Q: Which surface of the epsin ENTH domain from Dictyostelium discoideum does this nanobody cover?

Target: DAVLNTPEIERKVRDATSNDKWGPSGTQMQEISRASYNYECFPIIMGVIWKRINDPGKFWRHVYKSLLLIDYLVRNGSPQVIRDCRHHTMEIKTLVEFQYIEEEKDVGLSVRERAKQVIDLLQDDQRIKEER

Starting nanobody: EVQLVESGGGLVQPGGSLRLSCAASGFTFSFYEMSWVRQAPGKGLEWIGRINDLGDTDYNPSLKSLVTISRDNSKNTLYLQMNSLRAEDTATYYCARGGYKGAWSGKDLSELAYWGQGTTVTVSS

A: It covers the target loop from Lys21 to Ser25, including Trp22, and neighboring helices bearing Gly26, Trp60, Tyr72, Arg114 and Gln117. Numbering runs sequentially along each chain, without an antibody scheme. Every structure and outcome here is computed, and none is measured.

Q: True or false: T57I would boost the nanobody's affinity for the target.

A: False; predicted affinity falls sharply. Thr57 in CDR2 only grazes the target's Lys21 and Trp22, yet with isoleucine the nanobody has no reliable placement. Such faint contacts do not explain the loss.

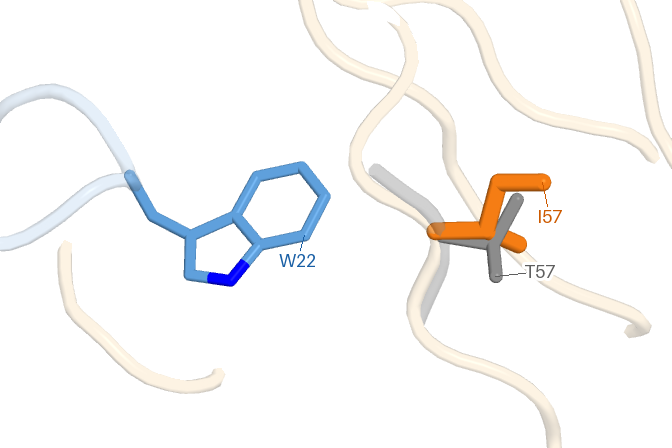
T57I beside target Trp22, with the old side chain gray, the new one orange and target residues blue. Here and below, any dashes link polar atoms that lie close in one sampled model; only those that persist from model to model count as bonds in the text.

Q: Which direction does affinity move with G99R/K101E/W104Y?

A: It is predicted to stay about level, so the starting design remains the running best. In CDR3, Glu101 replaces a lysine lying near the target's positive Arg75 and Arg127. It forms a salt bridge with target Arg114 and a hydrogen bond to Gln117, but approaches the negative Asp71, which may offset those gains. Binder Tyr104 keeps a backbone hydrogen bond to target Pro24 and adds packing against Trp22 and Gly23, while binder Arg99 finds no lasting partner.

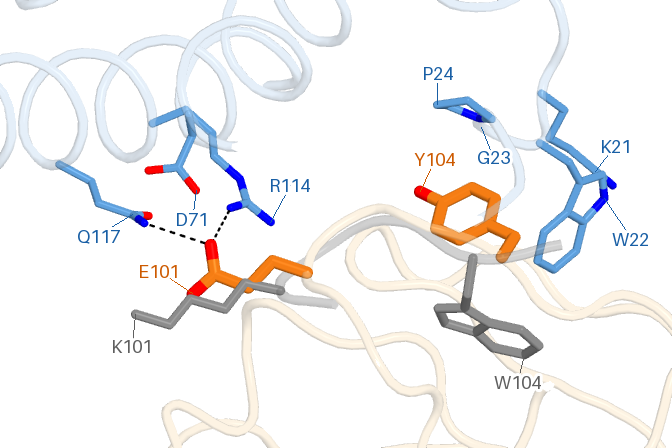
W104Y and K101E with target Trp22, Pro24, Asp71, Arg114 and Gln117.

Q: Does G99R/K101E/W104Y/K107P reduce binding?

A: No, it increases predicted binding, and all four substitutions enter the running best. Binder Arg99 now rests against target Gly26, binder Tyr104 and Glu111 meet target Ser25, and binder Glu101 makes only glancing contacts. K107P alone separates this variant from the previous one, although neither lysine nor proline there steadily touches the target. Proline restricts the backbone, so it may help by shaping CDR3.

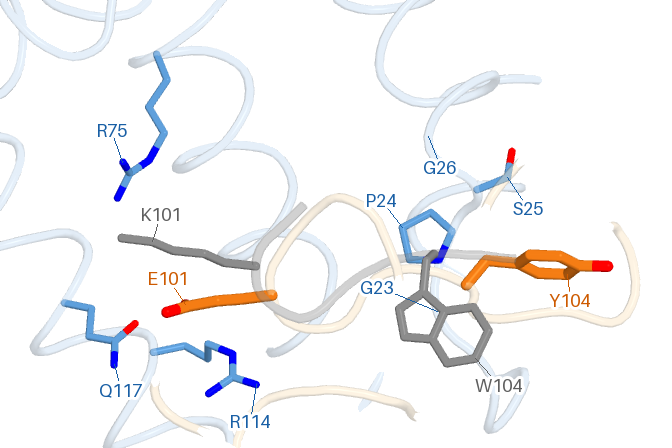
W104Y and K101E with target Pro24, Ser25, Arg75, Arg114 and Gln117.

Q: True or false: Y100W would raise affinity.

A: False; computed affinity hardly changes, and Tyr100 stays. Either ring lies against the target's Gly26 and Tyr72, so the larger one gains no new partner.

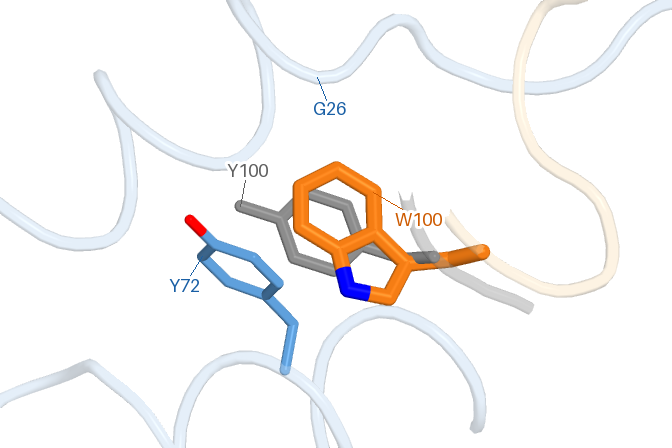
Y100W with target Gly26 and Tyr72.

Q: Which way does affinity go with R50Y/L54N/D58T/G102Y?

A: Steeply downward in the prediction, with no dependable binding pose. In the running best, Arg50 and Asp58 contact target Trp22, Leu54 sits against target Trp60 and Val107, and Gly102 skims the surface. Losing hydrophobic packing or crowding the glycine's space could each be responsible, but the four effects cannot be separated.

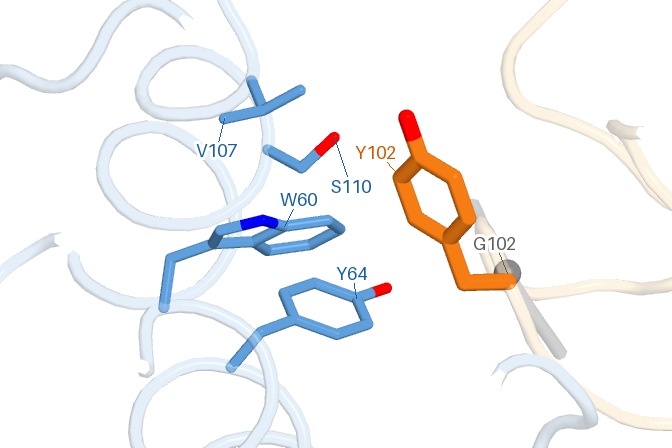
G102Y, with the old binder laid onto the new pose, and target Trp60, Tyr64, Val107 and Ser110.

Q: Does Y104W weaken binding?

A: Yes, modelled binding weakens, so Tyr104 is kept. Both residues make the backbone hydrogen bond to target Pro24 and lean on Ser25. The variant even adds contacts elsewhere, with target Trp22 and Thr27, so the contacts leave the preference for tyrosine unexplained.

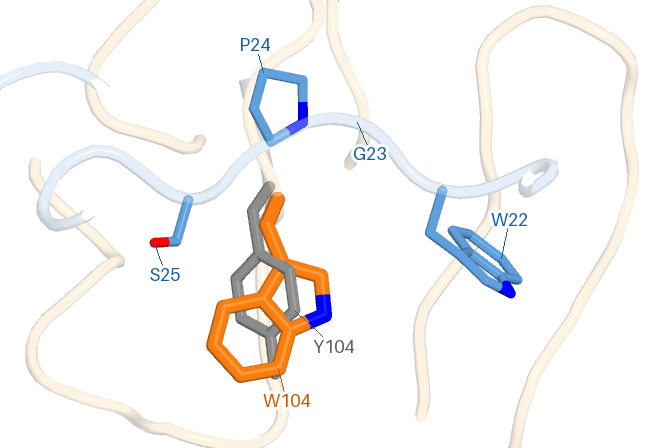
Y104W with target Trp22, Gly23, Pro24 and Ser25.

Q: True or false: E101L would improve affinity.

A: False; expected affinity goes down. Binder Glu101 lightly brushes the target's Leu68, Arg114 and Gln117, whereas leucine packs against Arg114. That largely polar patch may suit a carboxylate better than a hydrocarbon, even one that makes closer contact.

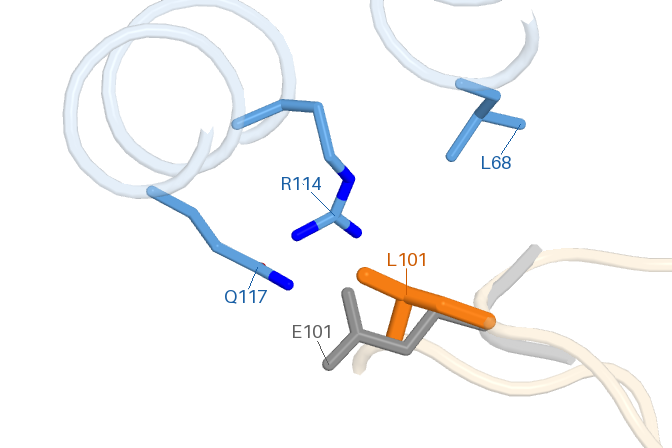
E101L with target Leu68, Arg114 and Gln117.

Q: Where does F29L/R50L/Y100V take affinity?

A: Upward, by prediction, and this becomes the running best. Binder Leu50 retains contact with target Trp22, and binder Val100 stays against target Tyr72 while releasing Gly26. Binder position 29 has no stable contact before or after.

Elsewhere, binder Asp53 gains a salt bridge to target Arg114, and both it and Leu54 settle against target Tyr64. Binder Glu33 and Asn52 give up hydrogen bonds to the target loop, and Glu33 also leaves target Trp22. The stronger CDR2 contact with the helices may outweigh these losses, though no single substitution can take the credit.

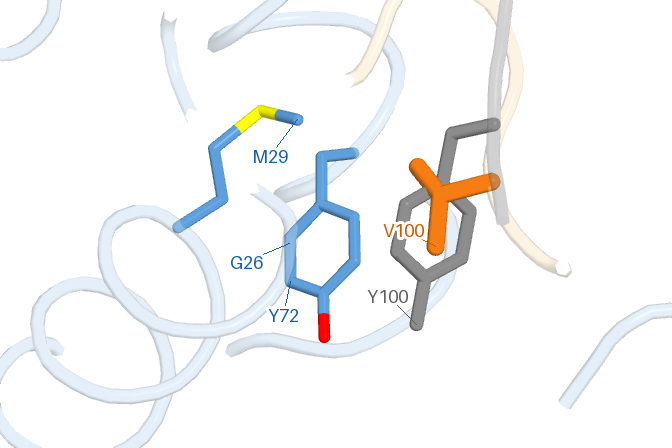
Y100V with target Gly26, Met29 and Tyr72.

Q: Does F31L/L50R/E101P/Y104W reduce binding?

A: Yes, predicted binding drops a long way. Binder Pro101 touches target Arg114 but cannot form the salt bridge that Glu101 makes in the running best, and binder Leu54 loses target Tyr64. Binder Leu31 still reaches target Gln117, Arg50 still meets target Trp22, and Trp104 spreads along the target from Asp20 to Ser25 with added hydrogen bonds. Broader contact in one place evidently need not improve the whole design.

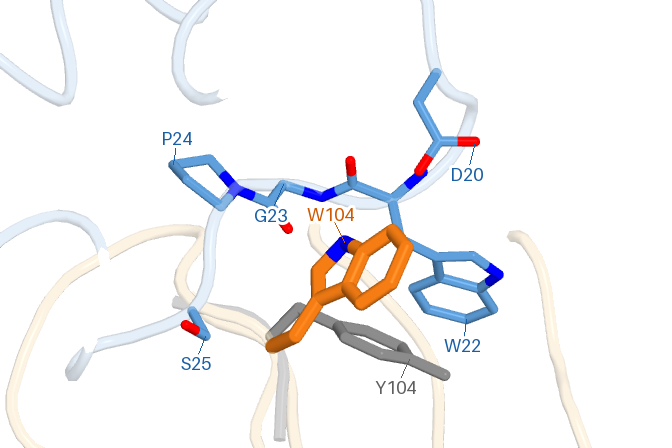
Y104W with target Asp20, Trp22, Gly23, Pro24 and Ser25.

Q: True or false: F31Y/D58N/A103F would strengthen binding.

A: False; computed binding is much weaker, and no convincing complex emerges. Beforehand, binder Phe31, Asp58 and Ala103 lie against target Gln117, Trp22 and Ser25, respectively. A phenyl ring may be too bulky for the alanine's place, but that substitution is not isolated here.

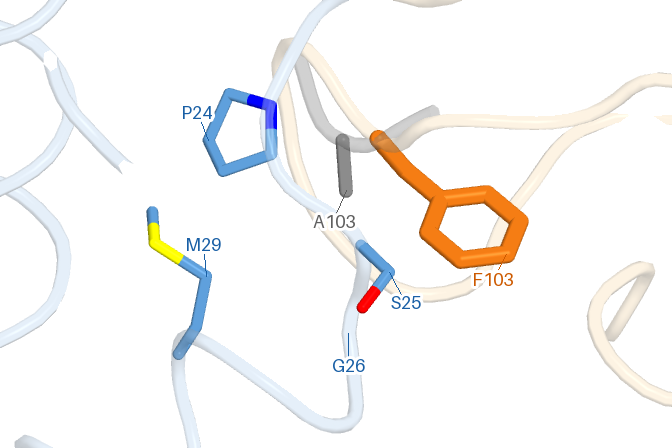
A103F with target Pro24, Ser25, Gly26 and Met29.

Q: Which direction does affinity move with F31Y/V100Y/E101P/Y104W?

A: Far downward, as modelled. The three new aromatic residues keep their predecessors' contacts, but binder Pro101 forfeits the salt bridge to target Arg114, and binder Glu111 loses its hydrogen bond to target Thr27. This fits the earlier costs of replacing binder Glu101 or Tyr104, without showing which matters more.

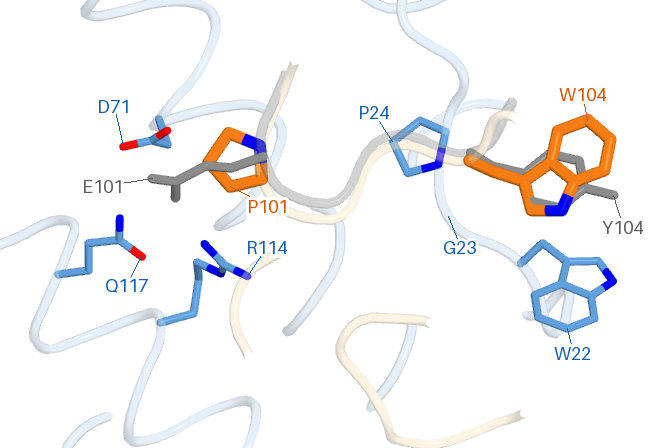
Y104W and E101P with target Trp22, Pro24, Asp71 and Arg114.

Q: Does L54D lower affinity?

A: Yes, predicted affinity is far lower. Binder Leu54 nestles against the target's Trp60 and Tyr64, whereas aspartate hydrogen-bonds to Ser110. The nanobody shifts, gaining salt bridges to target Lys21 and Lys105 but losing contacts with Gln117, Trp22 and Tyr64. The aromatic patch appears to need a hydrophobic partner, which the new charge pairs do not replace.

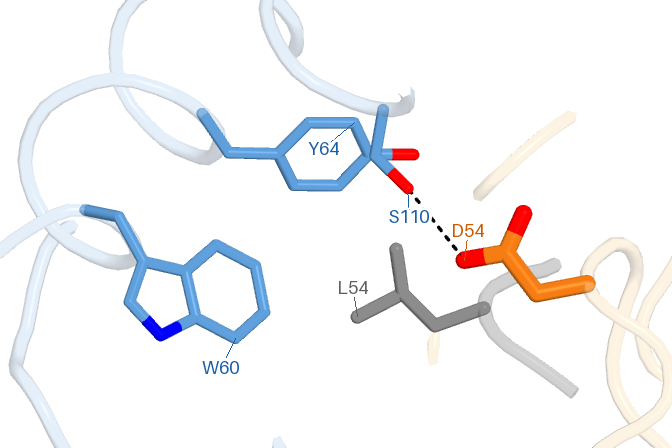
L54D with target Trp60, Tyr64 and Ser110.

Q: True or false: V100Y/E101P/A103P/Y104W would boost affinity.

A: False; expected affinity plunges, and the nanobody's position becomes uncertain. The replaced residues engage the target's Tyr72, Arg114 and the loop from Trp22 to Ser25. Two nearby prolines could distort CDR3, and the glutamate's salt bridge is gone too, so several causes are plausible.

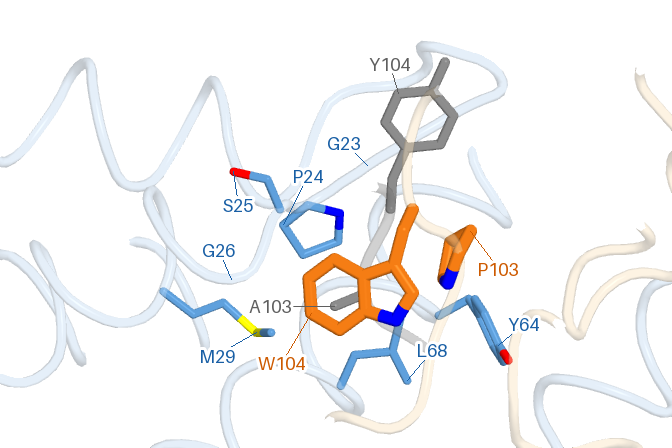
Y104W and A103P with target Gly23 through Gly26, Met29, Tyr64 and Leu68.

Q: Which way does N52W/T57I/Y104F move affinity?

A: Sharply downward in the prediction. Binder Asn52 and Tyr104 both press against target Trp22, while their replacements only skim the loop, and the backbone hydrogen bond to target Pro24 disappears as the pose moves. Binder Ile57 makes no sustained contact. T57I is damaging by itself in the starting design, so the aromatic substitutions may not bear all the blame.

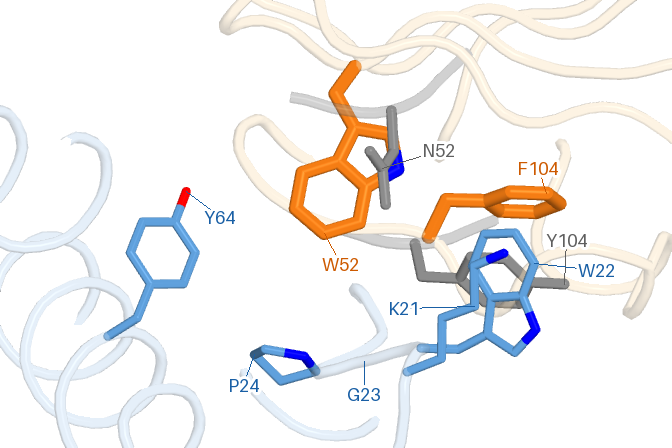
Y104F and N52W with target Lys21 through Pro24 and Tyr64.

Q: Does F31L reduce binding?

A: Yes, modelled binding is greatly reduced. Phe31 in CDR1 rests on target Gln117, and leucine fails to hold that contact here. The nanobody repositions, with its Leu50 and Asn52 leaving target Trp22. The ring may help anchor the pose, although leucine does reach Gln117 in the earlier combination, which also fares badly.

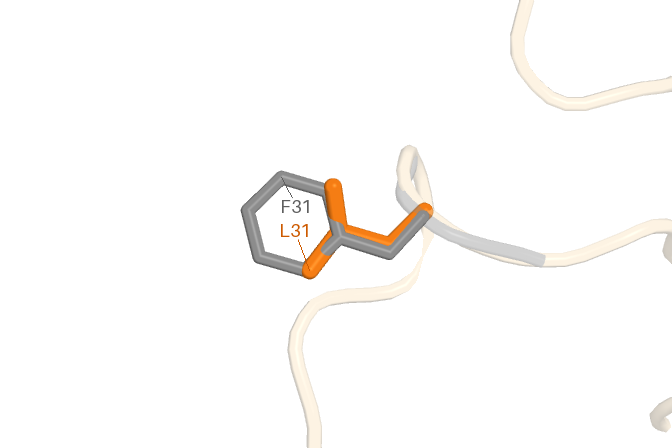
F31L, with the old binder laid onto the new pose and no target residue near enough to draw.

Q: True or false: A103G would increase affinity.

A: True, predicted affinity goes up, and Gly103 joins the running best. The alanine's packing against target Ser25 gives way to a faint touch on Pro24. Meanwhile binder Arg99 gains contact with target Gly26 and hydrogen bonds to Thr27 and Gln30, though binder Leu50 and Asp53 lose packing against target Trp22 and Tyr64, respectively. Glycine's small size and flexibility may let CDR3 settle better against the helix.

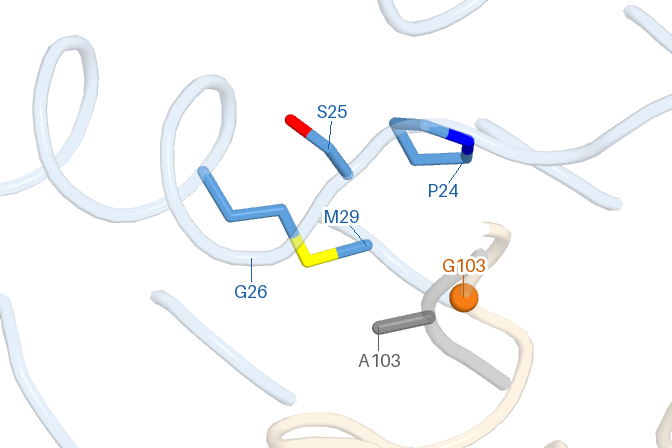
A103G with target Pro24, Ser25, Gly26 and Met29.

Q: Where does affinity go with D56F/D58T/E101Y?

A: Computed affinity falls heavily, leaving no trustworthy pose. The binder loses three acidic residues: Asp56 against target Lys21 and Trp22, Asp58 against Trp22, and Glu101 paired with target Arg114. Removing negative charge beside these positive target residues is a plausible cause, though each substitution's share is unknown.

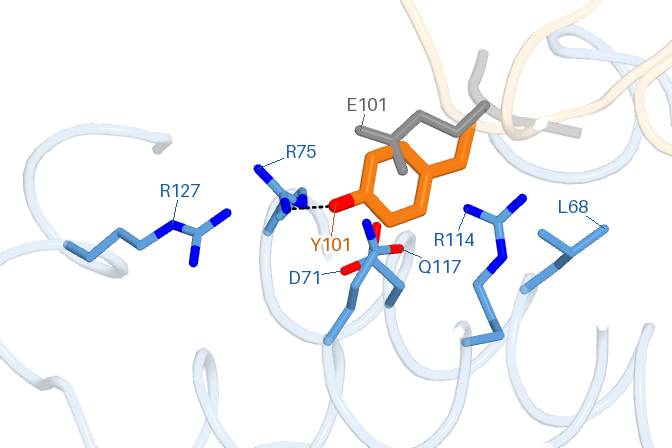
E101Y with target Leu68, Asp71, Arg75, Arg114, Gln117 and Arg127.

Q: Which design is best overall?

A: The one carrying F29L/R50L/G99R/Y100V/K101E/A103G/W104Y/K107P. It is predicted to bind far better than the starting nanobody, through a confidently modelled interface.

Its sequence: EVQLVESGGGLVQPGGSLRLSCAASGFTLSFYEMSWVRQAPGKGLEWIGLINDLGDTDYNPSLKSLVTISRDNSKNTLYLQMNSLRAEDTATYYCARGRVEGGYSGPDLSELAYWGQGTTVTVSS

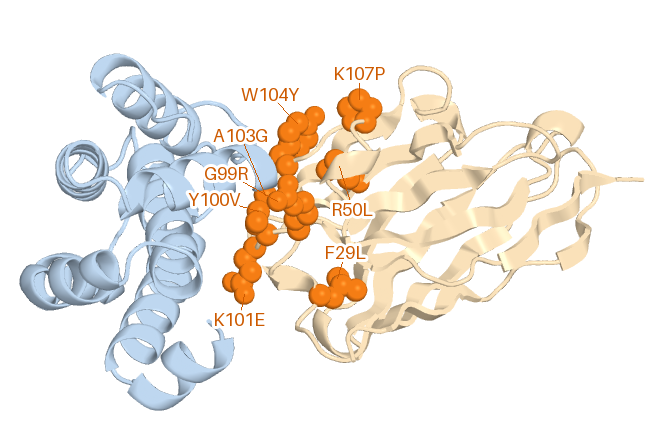
The whole final complex, with the target pale blue, the binder pale orange and side chains that differ from the start as orange spheres.

Q: What does this target want from a binder?

A: On the helices, the predictions favor binder Phe31 against target Gln117, hydrophobic Leu54 against target Trp60 and Tyr64, and acidic Asp53 and Glu101 beside target Arg114. The binder's Arg99 and Glu111 supply hydrogen bonds around target Thr27, and a compact Val100 suffices against target Tyr72.

Around target Trp22, they favor binder Tyr104 over tryptophan, with its backbone bonded to target Pro24. The binder's small polar Asn52, Asp56 and Asp58 also line that tryptophan, though none is varied alone. Gly103 and Pro107 seem to help through the shape of CDR3.

The predictions argue against aspartate at binder position 54, leucine at 31 or 101, and isoleucine at 57. Proline at 101 or 103 and large rings at 102 or 103 also look unfavorable, but that evidence comes only from combined substitutions.